Designing a nanobody against a Pseudomonas DUF1700 domain protein

The target was a DUF1700 domain-containing protein from Pseudomonas, possibly just one domain of it. The site lay on its helices, where acidic side chains such as aspartate and glutamate sit beside hydrophobic ones such as isoleucine, leucine and phenylalanine.

Target sequence: MNRIEFLKELSSSLTELPAAERADIMEDFEEHFANGKVEGKTEEEISKALGKPQQIGKDLSANYHIEKAETTVSTGNI

Starting nanobody, 124 residues: QVQLQESGGGLVQAGGSLRLSCTVSGRIFPLGGLGWFRQAAGKGREFVAAMKWLTGKTYHTDSVKGRFTISKDSAKNTMYLQMNSLKPEDTAVYYCAHGPYYRSLKDFQKYSNWGQGTQVTVSS

A model of the two together, with the target as the first chain:
């Protein structure tokens, strides 16, 4: 799986997240691919080491729901 | 499943140095953060330092800034805590931990996998 395919599948698995949260996540993965290419890795090698983008998206979405619930309970000083 | 193993603890005189290691094993590329926490006798777990594994961005508690350095070796799946200028107040069991990616890397309640801990004792 190349970088574009990986990031497209990852982004599609994050639709439950607010756009700003999704953008932050996608920026971190873009930086990771950039760092790996500087080290001489192919996009396919980088993607294989990361694992399946759909599973990564599920894990990140689950974590977001946990953090959102805690923030709501903490009650806002916005 | 993610498994964590600390090493490098021991007895050291004040002003001395130790380097702790945390080796991560399992099939999950470290998604999220790896952190160091410590627990002195009779106290709760205190945040020491953490890093986002994906990007290498690091965070330290104020009391250890300038003395402790967190780093990684991605090829070995190992996080390090270099502890310099050690003080008796740094005496504690040090734990490494892994948690879900995102936010609150300083909050021990966000970490789901913990090592067994390694004792660091700083004598005066």

Every structure and binding outcome here was predicted by computer, and none was measured. Residues are numbered sequentially along each chain, without an antibody numbering scheme.

At the start, the binder used all three CDR loops. Leu31 in CDR1 lay against target Ile56 and Leu60, CDR2 covered the stretch from target Asp28 to His32, and CDR3 reached from target Glu21 to Glu67. At each step, a script made one or more replacements in the best binder so far, which we will call the template.

Step 1. The thing to know about L54K is that it weakened the predicted interaction with the target. Leu54, in CDR2, had rested against target Asp28, Phe29 and His32, with a main-chain hydrogen bond to the histidine. With lysine there, the binder could not be placed reliably. Even on so acidic a target, this spot beside two aromatic rings probably suited a hydrocarbon side chain better than a charge.

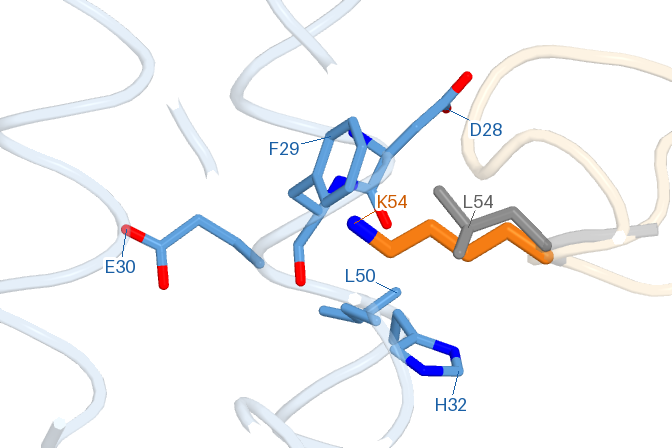
L54K overlaid near target Asp28, Phe29 and His32, with the old side chain in gray, the new one in orange and target residues in blue. Each close-up shows one of several predicted models, with close polar atoms joined by dashes; the text counts only contacts that most of the models share.

Step 2. Given K57R+G99S+P100N, the binder was expected to bind better, and it became the template. In CDR2, Lys57 had made no lasting contact, whereas Arg57 formed salt bridges with target Asp28 and Glu31. In CDR3, position 99 stayed clear of the target. Pro100 had leaned on target Asn63, and Asn100 now hydrogen-bonded to it through the main chain. Binder Ser104 gained a hydrogen bond to target Glu67, while Tyr101 left target Leu60. Arginine's broad charged tip suits neighboring carboxylates, but the three replacements came together, so none can take the credit alone.

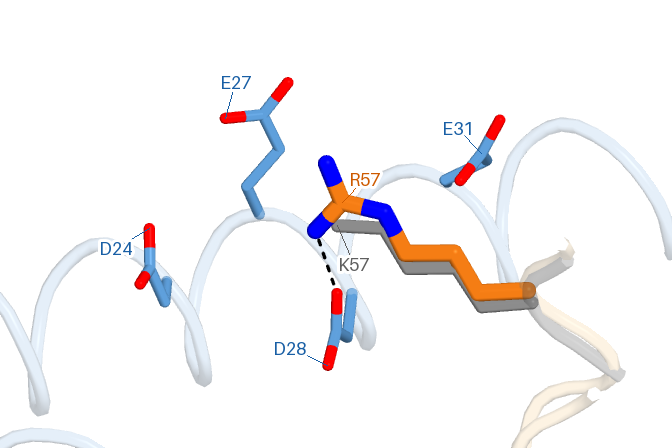
K57R overlaid near target Asp24, Asp28 and Glu31.

Step 3. We come to T55K+N100R+Y102D, where the computed outcome against the template was strongly negative for binding. Thr55 had sat against target Asp28, Phe29 and His32, Asn100 had bonded to target Asn63, and Tyr102 had spanned target Ile25, Asp28 and Leu60. No dependable pose remained. Trading that ring for a negative charge near Asp28 looks unfavorable, though either of the long basic side chains may also have interfered.

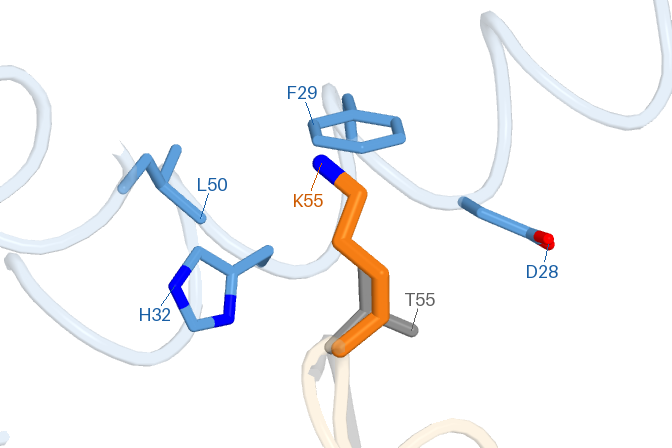
T55K overlaid near target Asp28, Phe29, His32 and Leu50.

Step 4. Y101P yielded a binder predicted to grip less firmly than the template. Tyr101, in CDR3, had lain along target Glu67 and hydrogen-bonded to Glu70. Proline kept no regular contact, the pose moved, and the bonds from Asn100 to target Asn63 and from Ser104 to target Glu67 disappeared. Proline's short, rigid ring probably both cost reach and disturbed the loop.

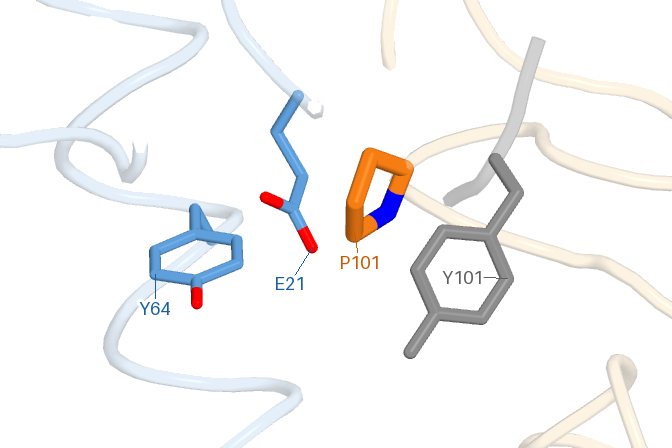
Y101P overlaid near target Glu21 and Tyr64.

Step 5. Following Y102G, the modelled binder bound more weakly. Tyr102, in CDR3, had covered target Ile25 and Leu60 and hydrogen-bonded to Asp28, and its main chain had bonded to Asn63. With glycine, the binder's placement became uncertain. Tyrosine offers a ring for hydrophobic neighbors and a hydroxyl for an acid, so this mixed surface probably missed it.

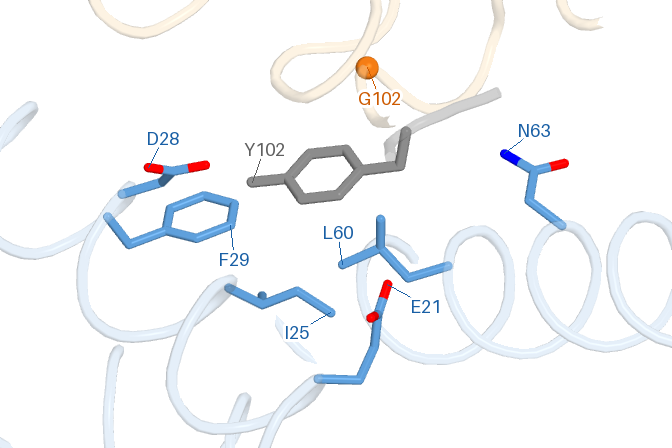
Y102G among target Ile25, Asp28, Leu60 and Asn63.

Step 6. What matters about T55N+R57Y+R103Y is that it greatly weakened the predicted interaction. Arg57 had paired with target Asp28 and Glu31, and Arg103, in CDR3, with target Glu21 and Glu67. Tyrosines cannot form those salt bridges, and Thr55 was changed at its seat beside target His32 as well. No credible complex emerged. Losing positive charge against an acidic face is a plausible cause, but it was not isolated.

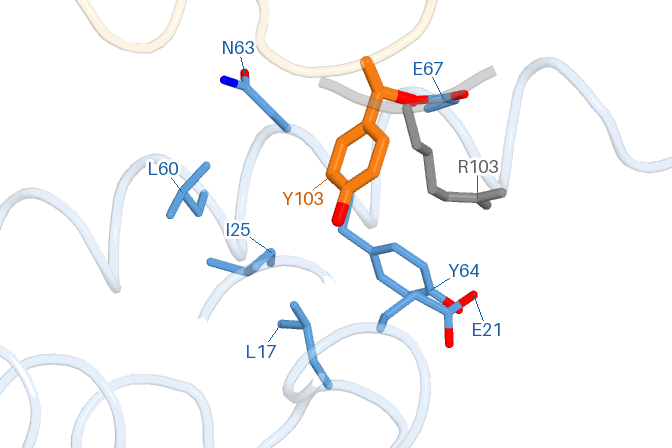
R103Y near target Glu21, Tyr64 and Glu67.

Step 7. With T55S, the binder was expected to bind far better, and this became the template. Thr55 had sat against target Asp28, Phe29 and His32. Ser55, one methyl group smaller, hydrogen-bonded to Asp28, touched Glu31 and made a main-chain bond to Asn35. The whole pose shifted, bringing in CDR1: binder Phe29 met target Ile56, and Pro30 met target Asp59 and Leu60. In exchange, Leu31 left target Leu60, Lys52 lost its salt bridge to target Asp28, and Asn100 lost its main-chain bond to target Asn63. Shedding the methyl apparently let the binder settle differently while keeping a hydroxyl.

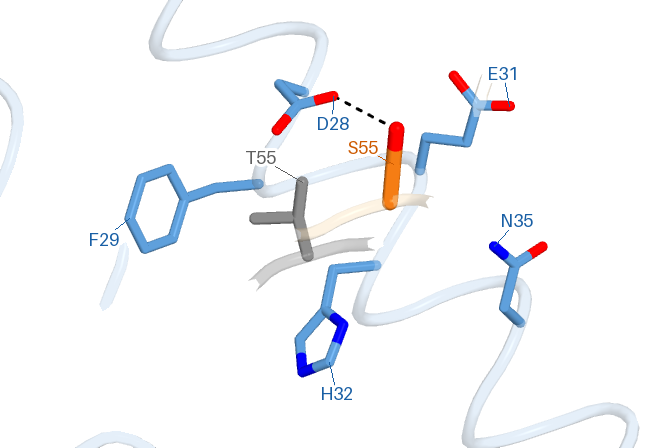
T55S near target Asp28, Glu31, His32 and Asn35.

Step 8. For F29D+K52R+Y101T, the computed outcome was heavily negative for binding. Binder Phe29 had lain on target Leu50 and Ile56, Lys52 against target Asp28, and Tyr101 along target Tyr64, Glu67 and Lys68. The variant found no trustworthy pose. Aspartate is a poor partner for a hydrophobic patch, and threonine has much less reach than tyrosine, but we cannot apportion the loss among the three.

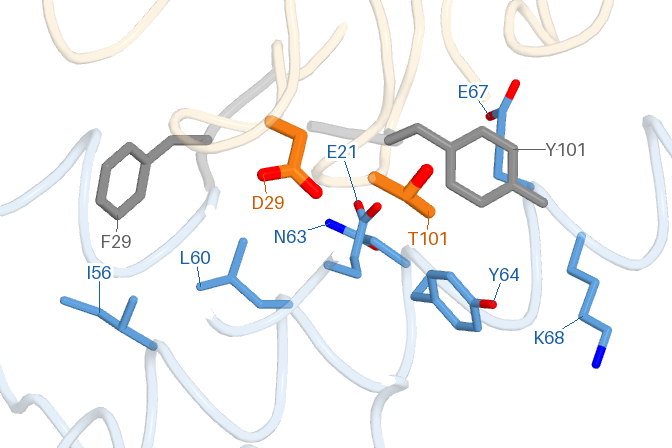
Y101T and F29D overlaid near target Ile56, Leu60, Tyr64, Glu67 and Lys68.

Step 9. Y111F produced a binder with a much looser predicted grip than the template. Tyr111, in CDR3, had only grazed target Glu67 and Thr71, and phenylalanine made no lasting contact. Yet the pose shifted, and Pro30 came away from target Asp59, Leu60 and Asn63. Some older contacts returned: Leu31 with target Leu60, Lys52 with target Asp28, and Tyr101 with target Glu70. The faint contacts of Tyr111 do not explain so large an effect; perhaps its hydroxyl supported the loop's shape.

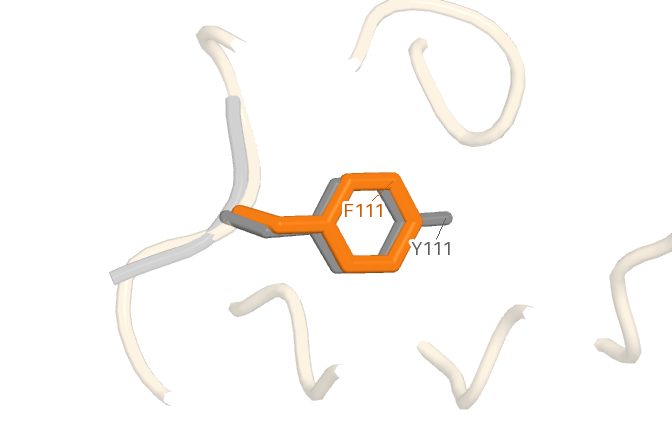
Y111F overlaid, with no target residue close enough to be drawn.

Step 10. After P30F+R103L+Y111F, modelled binding was far weaker. Pro30 had fitted against target Asp59, Leu60 and Asn63, whereas Phe30 merely brushed Leu50, and binder Phe29 lost target Ile56. Leu103 kept the arginine's contacts with target Ala20, Glu21 and Asp24 but not its salt bridge to Asp24, which Lys52 now paired with. Phe111 again stayed off the target. Since Y111F alone had been very costly, this step says little about the other two replacements.

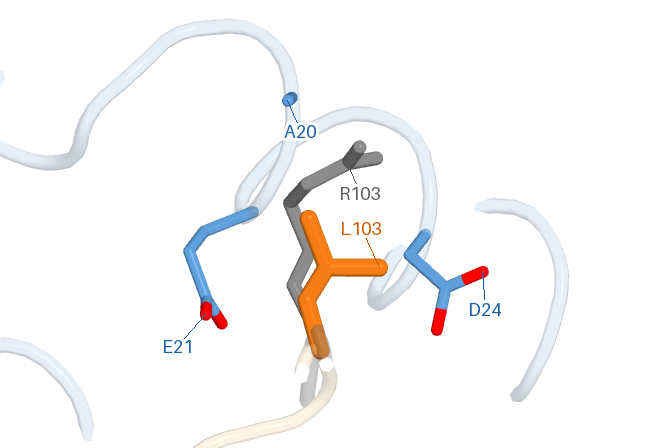
R103L beside target Ala20, Glu21 and Asp24.

Step 11. The point about R57H+Y102N+R103N is that it sharply weakened the predicted interaction. Arg57 had paired with target Glu31 and Arg103 with target Asp24, while Tyr102 had lain across target Asp24, Ile25, Asp28 and Leu60. The binder could no longer be positioned with confidence. All the new side chains were shorter and largely uncharged, so charge pairing and hydrophobic cover were probably lost together.

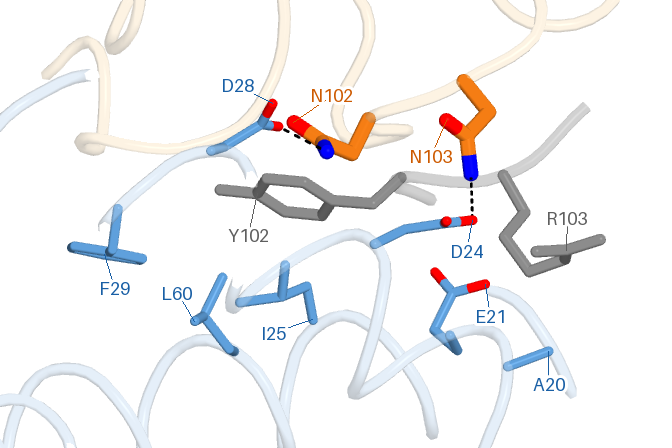
Y102N and R103N near target Glu21, Asp24, Ile25, Asp28 and Leu60.

Step 12. Given H98M+Y101K+R103K, all in CDR3, the binder was expected to bind far worse. His98 had only skimmed target Glu67, Tyr101 had lain along target Tyr64, Glu67 and Lys68, and Arg103 had paired with target Asp24. No reliable pose was found, despite the added positive charge. Lys101 might have been repelled by target Lys68, and lysine at 103 offers fewer hydrogen-bond donors than arginine, but neither was tested alone.

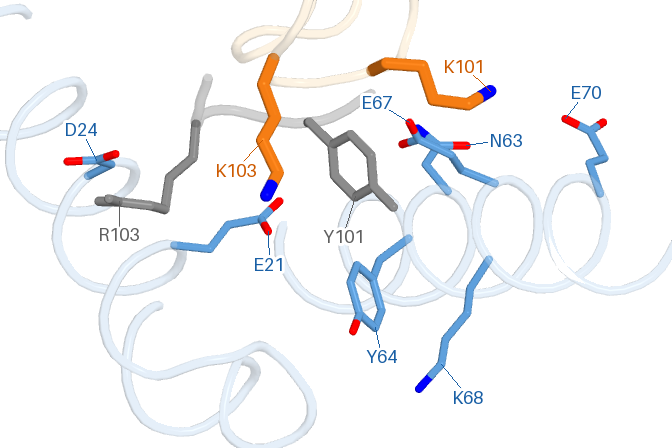
Y101K and R103K near target Glu21, Asp24, Tyr64, Glu67 and Lys68.

Step 13. Y101G+Y111D+S112K, set against the template, gave a computed outcome that was strongly negative for binding. Ser112, near the end of CDR3, had hydrogen-bonded to target Glu67 and Glu70. Here it became a long lysine, position 101 lost the side chain that lay on target Tyr64, and position 111 took a negative charge near target Glu67. The complex was left without a settled pose, and any of the three could have been responsible.

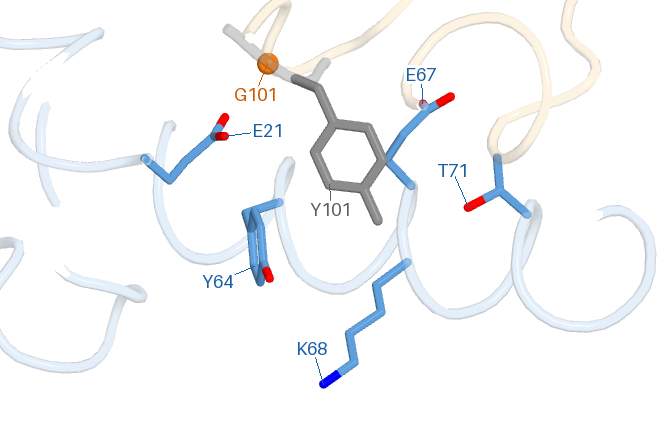
Y101G overlaid near target Tyr64, Glu67 and Lys68.

Step 14. Y102W yielded a binder predicted to hold on far less firmly than the template. Tryptophan still met target Ile25 and Leu60, but it lost the tyrosine's contacts with Asp24 and Asp28 and the main-chain bond to Glu21. As the pose shifted, binder Phe29 left target Ile56 and Pro30 left target Asp59 and Leu60, although Leu31 and Lys52 gained contacts. With glycine also unfavorable here, the position seemed to need tyrosine's particular size and polarity.

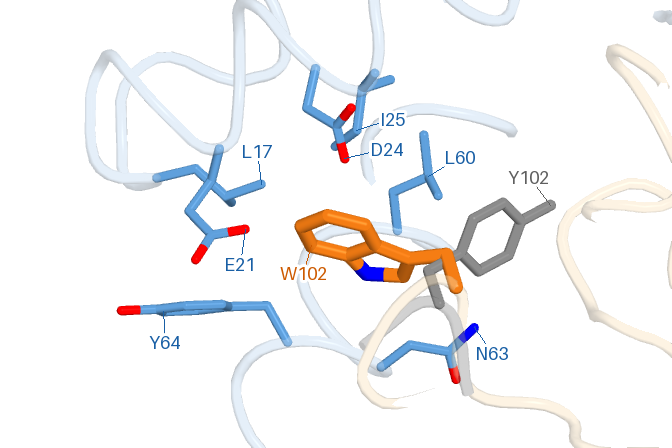
Y102W overlaid near target Glu21, Asp24, Ile25 and Leu60.

Step 15. Following Y101L, the modelled binder bound more strongly, and it became the template. Leucine kept the tyrosine's contacts with target Tyr64 and Glu67, gave up Lys68 and reached Glu21. A medium-sized hydrophobic side chain probably fitted better against the Tyr64 ring and the carbon stems of the glutamates. The gain came even though binder Lys110 now sat close to target Lys68, a like charge.

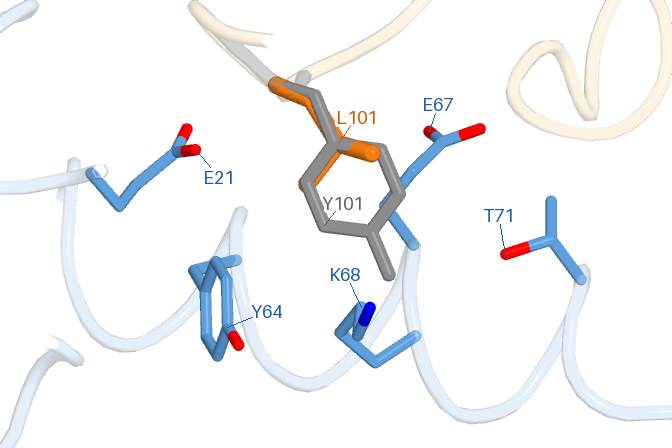
Y101L among target Glu21, Tyr64, Glu67 and Lys68.

Step 16. The thing to know about L101V is that it greatly weakened the predicted interaction. Of leucine's partners on the target, Glu21, Tyr64 and Glu67, valine kept only Glu67. CDR1 suffered too: Arg27 lost its salt bridge to target Asp59, Pro30 left that same residue, and binder Phe29 left target Leu50. New contacts from Leu31 to target Leu60 and Ser55 to target Asp28 did not compensate. Valine, shorter and branched nearer the backbone, probably lacked the reach.

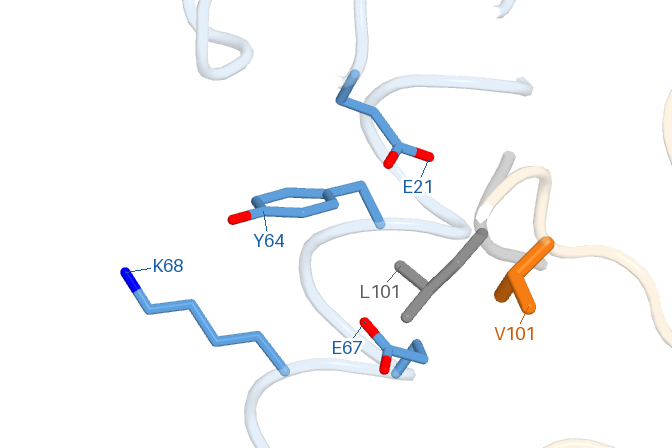
L101V near target Glu21, Tyr64 and Glu67.

Step 17. With S112N, the binder was expected to bind much worse. Ser112 had bonded to target Glu67 through both main chain and side chain, and also to Glu70. Asparagine kept the Glu70 bond but only leaned on Glu67, which now bonded to binder Ser99. A small hydroxyl apparently fitted between these carboxylates better than a larger amide did.

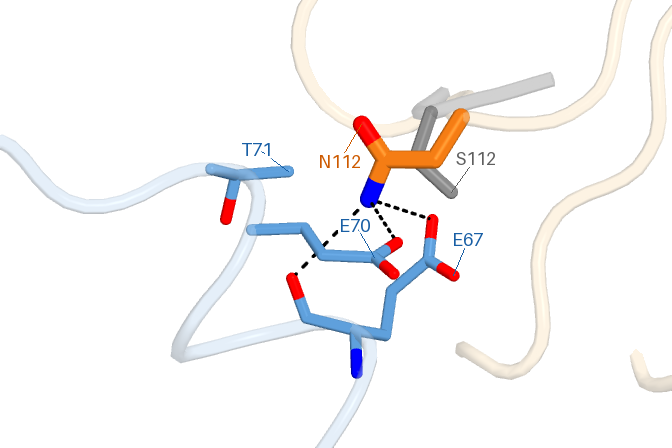
S112N beside target Glu67, Glu70 and Thr71.

Step 18. For L31N, the computed outcome against the template was severely negative for binding. Leu31, in CDR1, had no regular target contact by this stage, yet asparagine left the binder without a convincing pose. The contacts do not account for this. The leucine may have helped hold the loops in shape from within the binder.

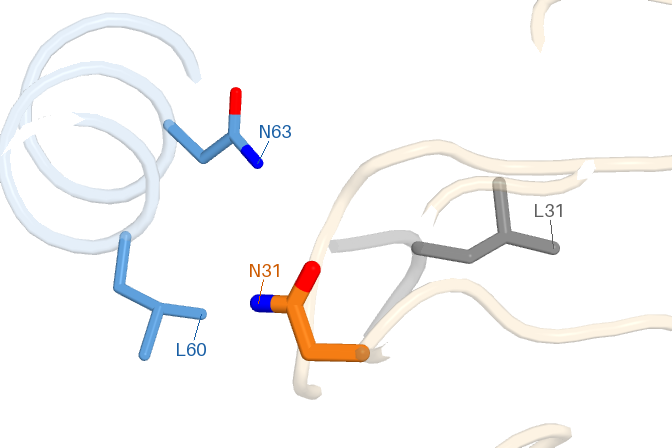
L31N near target Leu60 and Asn63.

Step 19. K52R+S99G+Y102G gave a binder whose predicted grip was far weaker than the template's. Lys52 had rested on target Asp28, Ser99 had just grazed target Glu67, and Tyr102 had spanned target Asp24, Ile25, Asp28 and Leu60. No pose could be trusted. Y102G alone had hurt an earlier template, making it the natural suspect, though the other two may have contributed.

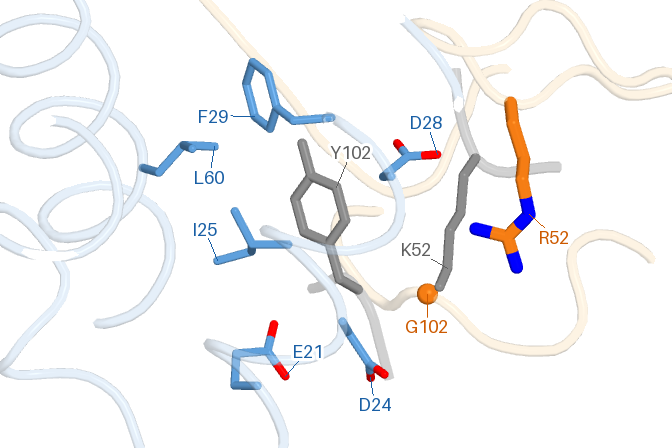
Y102G and K52R near target Asp24, Ile25, Asp28 and Leu60.

The best design overall was the template from step 15, carrying T55S+K57R+G99S+P100N+Y101L. It was predicted to bind far better than the starting nanobody, with a confidently modelled interface.

Final sequence: QVQLQESGGGLVQAGGSLRLSCTVSGRIFPLGGLGWFRQAAGKGREFVAAMKWLSGRTYHTDSVKGRFTISKDSAKNTMYLQMNSLKPEDTAVYYCAHSNLYRSLKDFQKYSNWGQGTQVTVSS

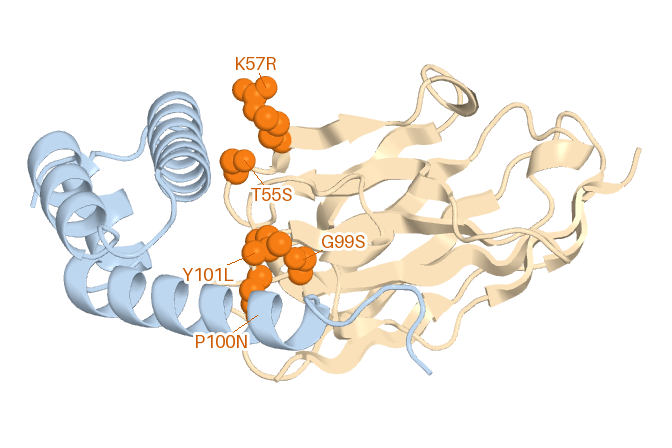
The whole final complex, with the target in pale blue, the binder in pale orange and the side chains that differ from the start as orange spheres.

So what did this target want from a binder? The predictions favored closely fitted side chains on its hydrophobic patches. In CDR3, that meant tyrosine at 102 over target Ile25 and Leu60, and leucine at 101 against target Tyr64. In CDR2, it meant leucine at 54 beside target Phe29 and His32. The favored pose also put binder Phe29 on target Leu50 and Ile56, and Pro30 on target Asp59 and Leu60.

Around those patches, the predictions favored compact polar residues: serine at 55 by target Asp28, and serine at 112 by target Glu67 and Glu70. Asn100 bonded to target Asn63 and Glu67, and binder Arg27, Arg57 and Arg103 paired with target Asp59, Glu31 and Asp24 respectively, though no step tested any of these alone.

The predictions argued against lysine at 54, proline or valine at 101, glycine or tryptophan at 102, and asparagine at 112. They also favored keeping binder Leu31 and Tyr111, which made little or no contact with the target but were very costly to replace.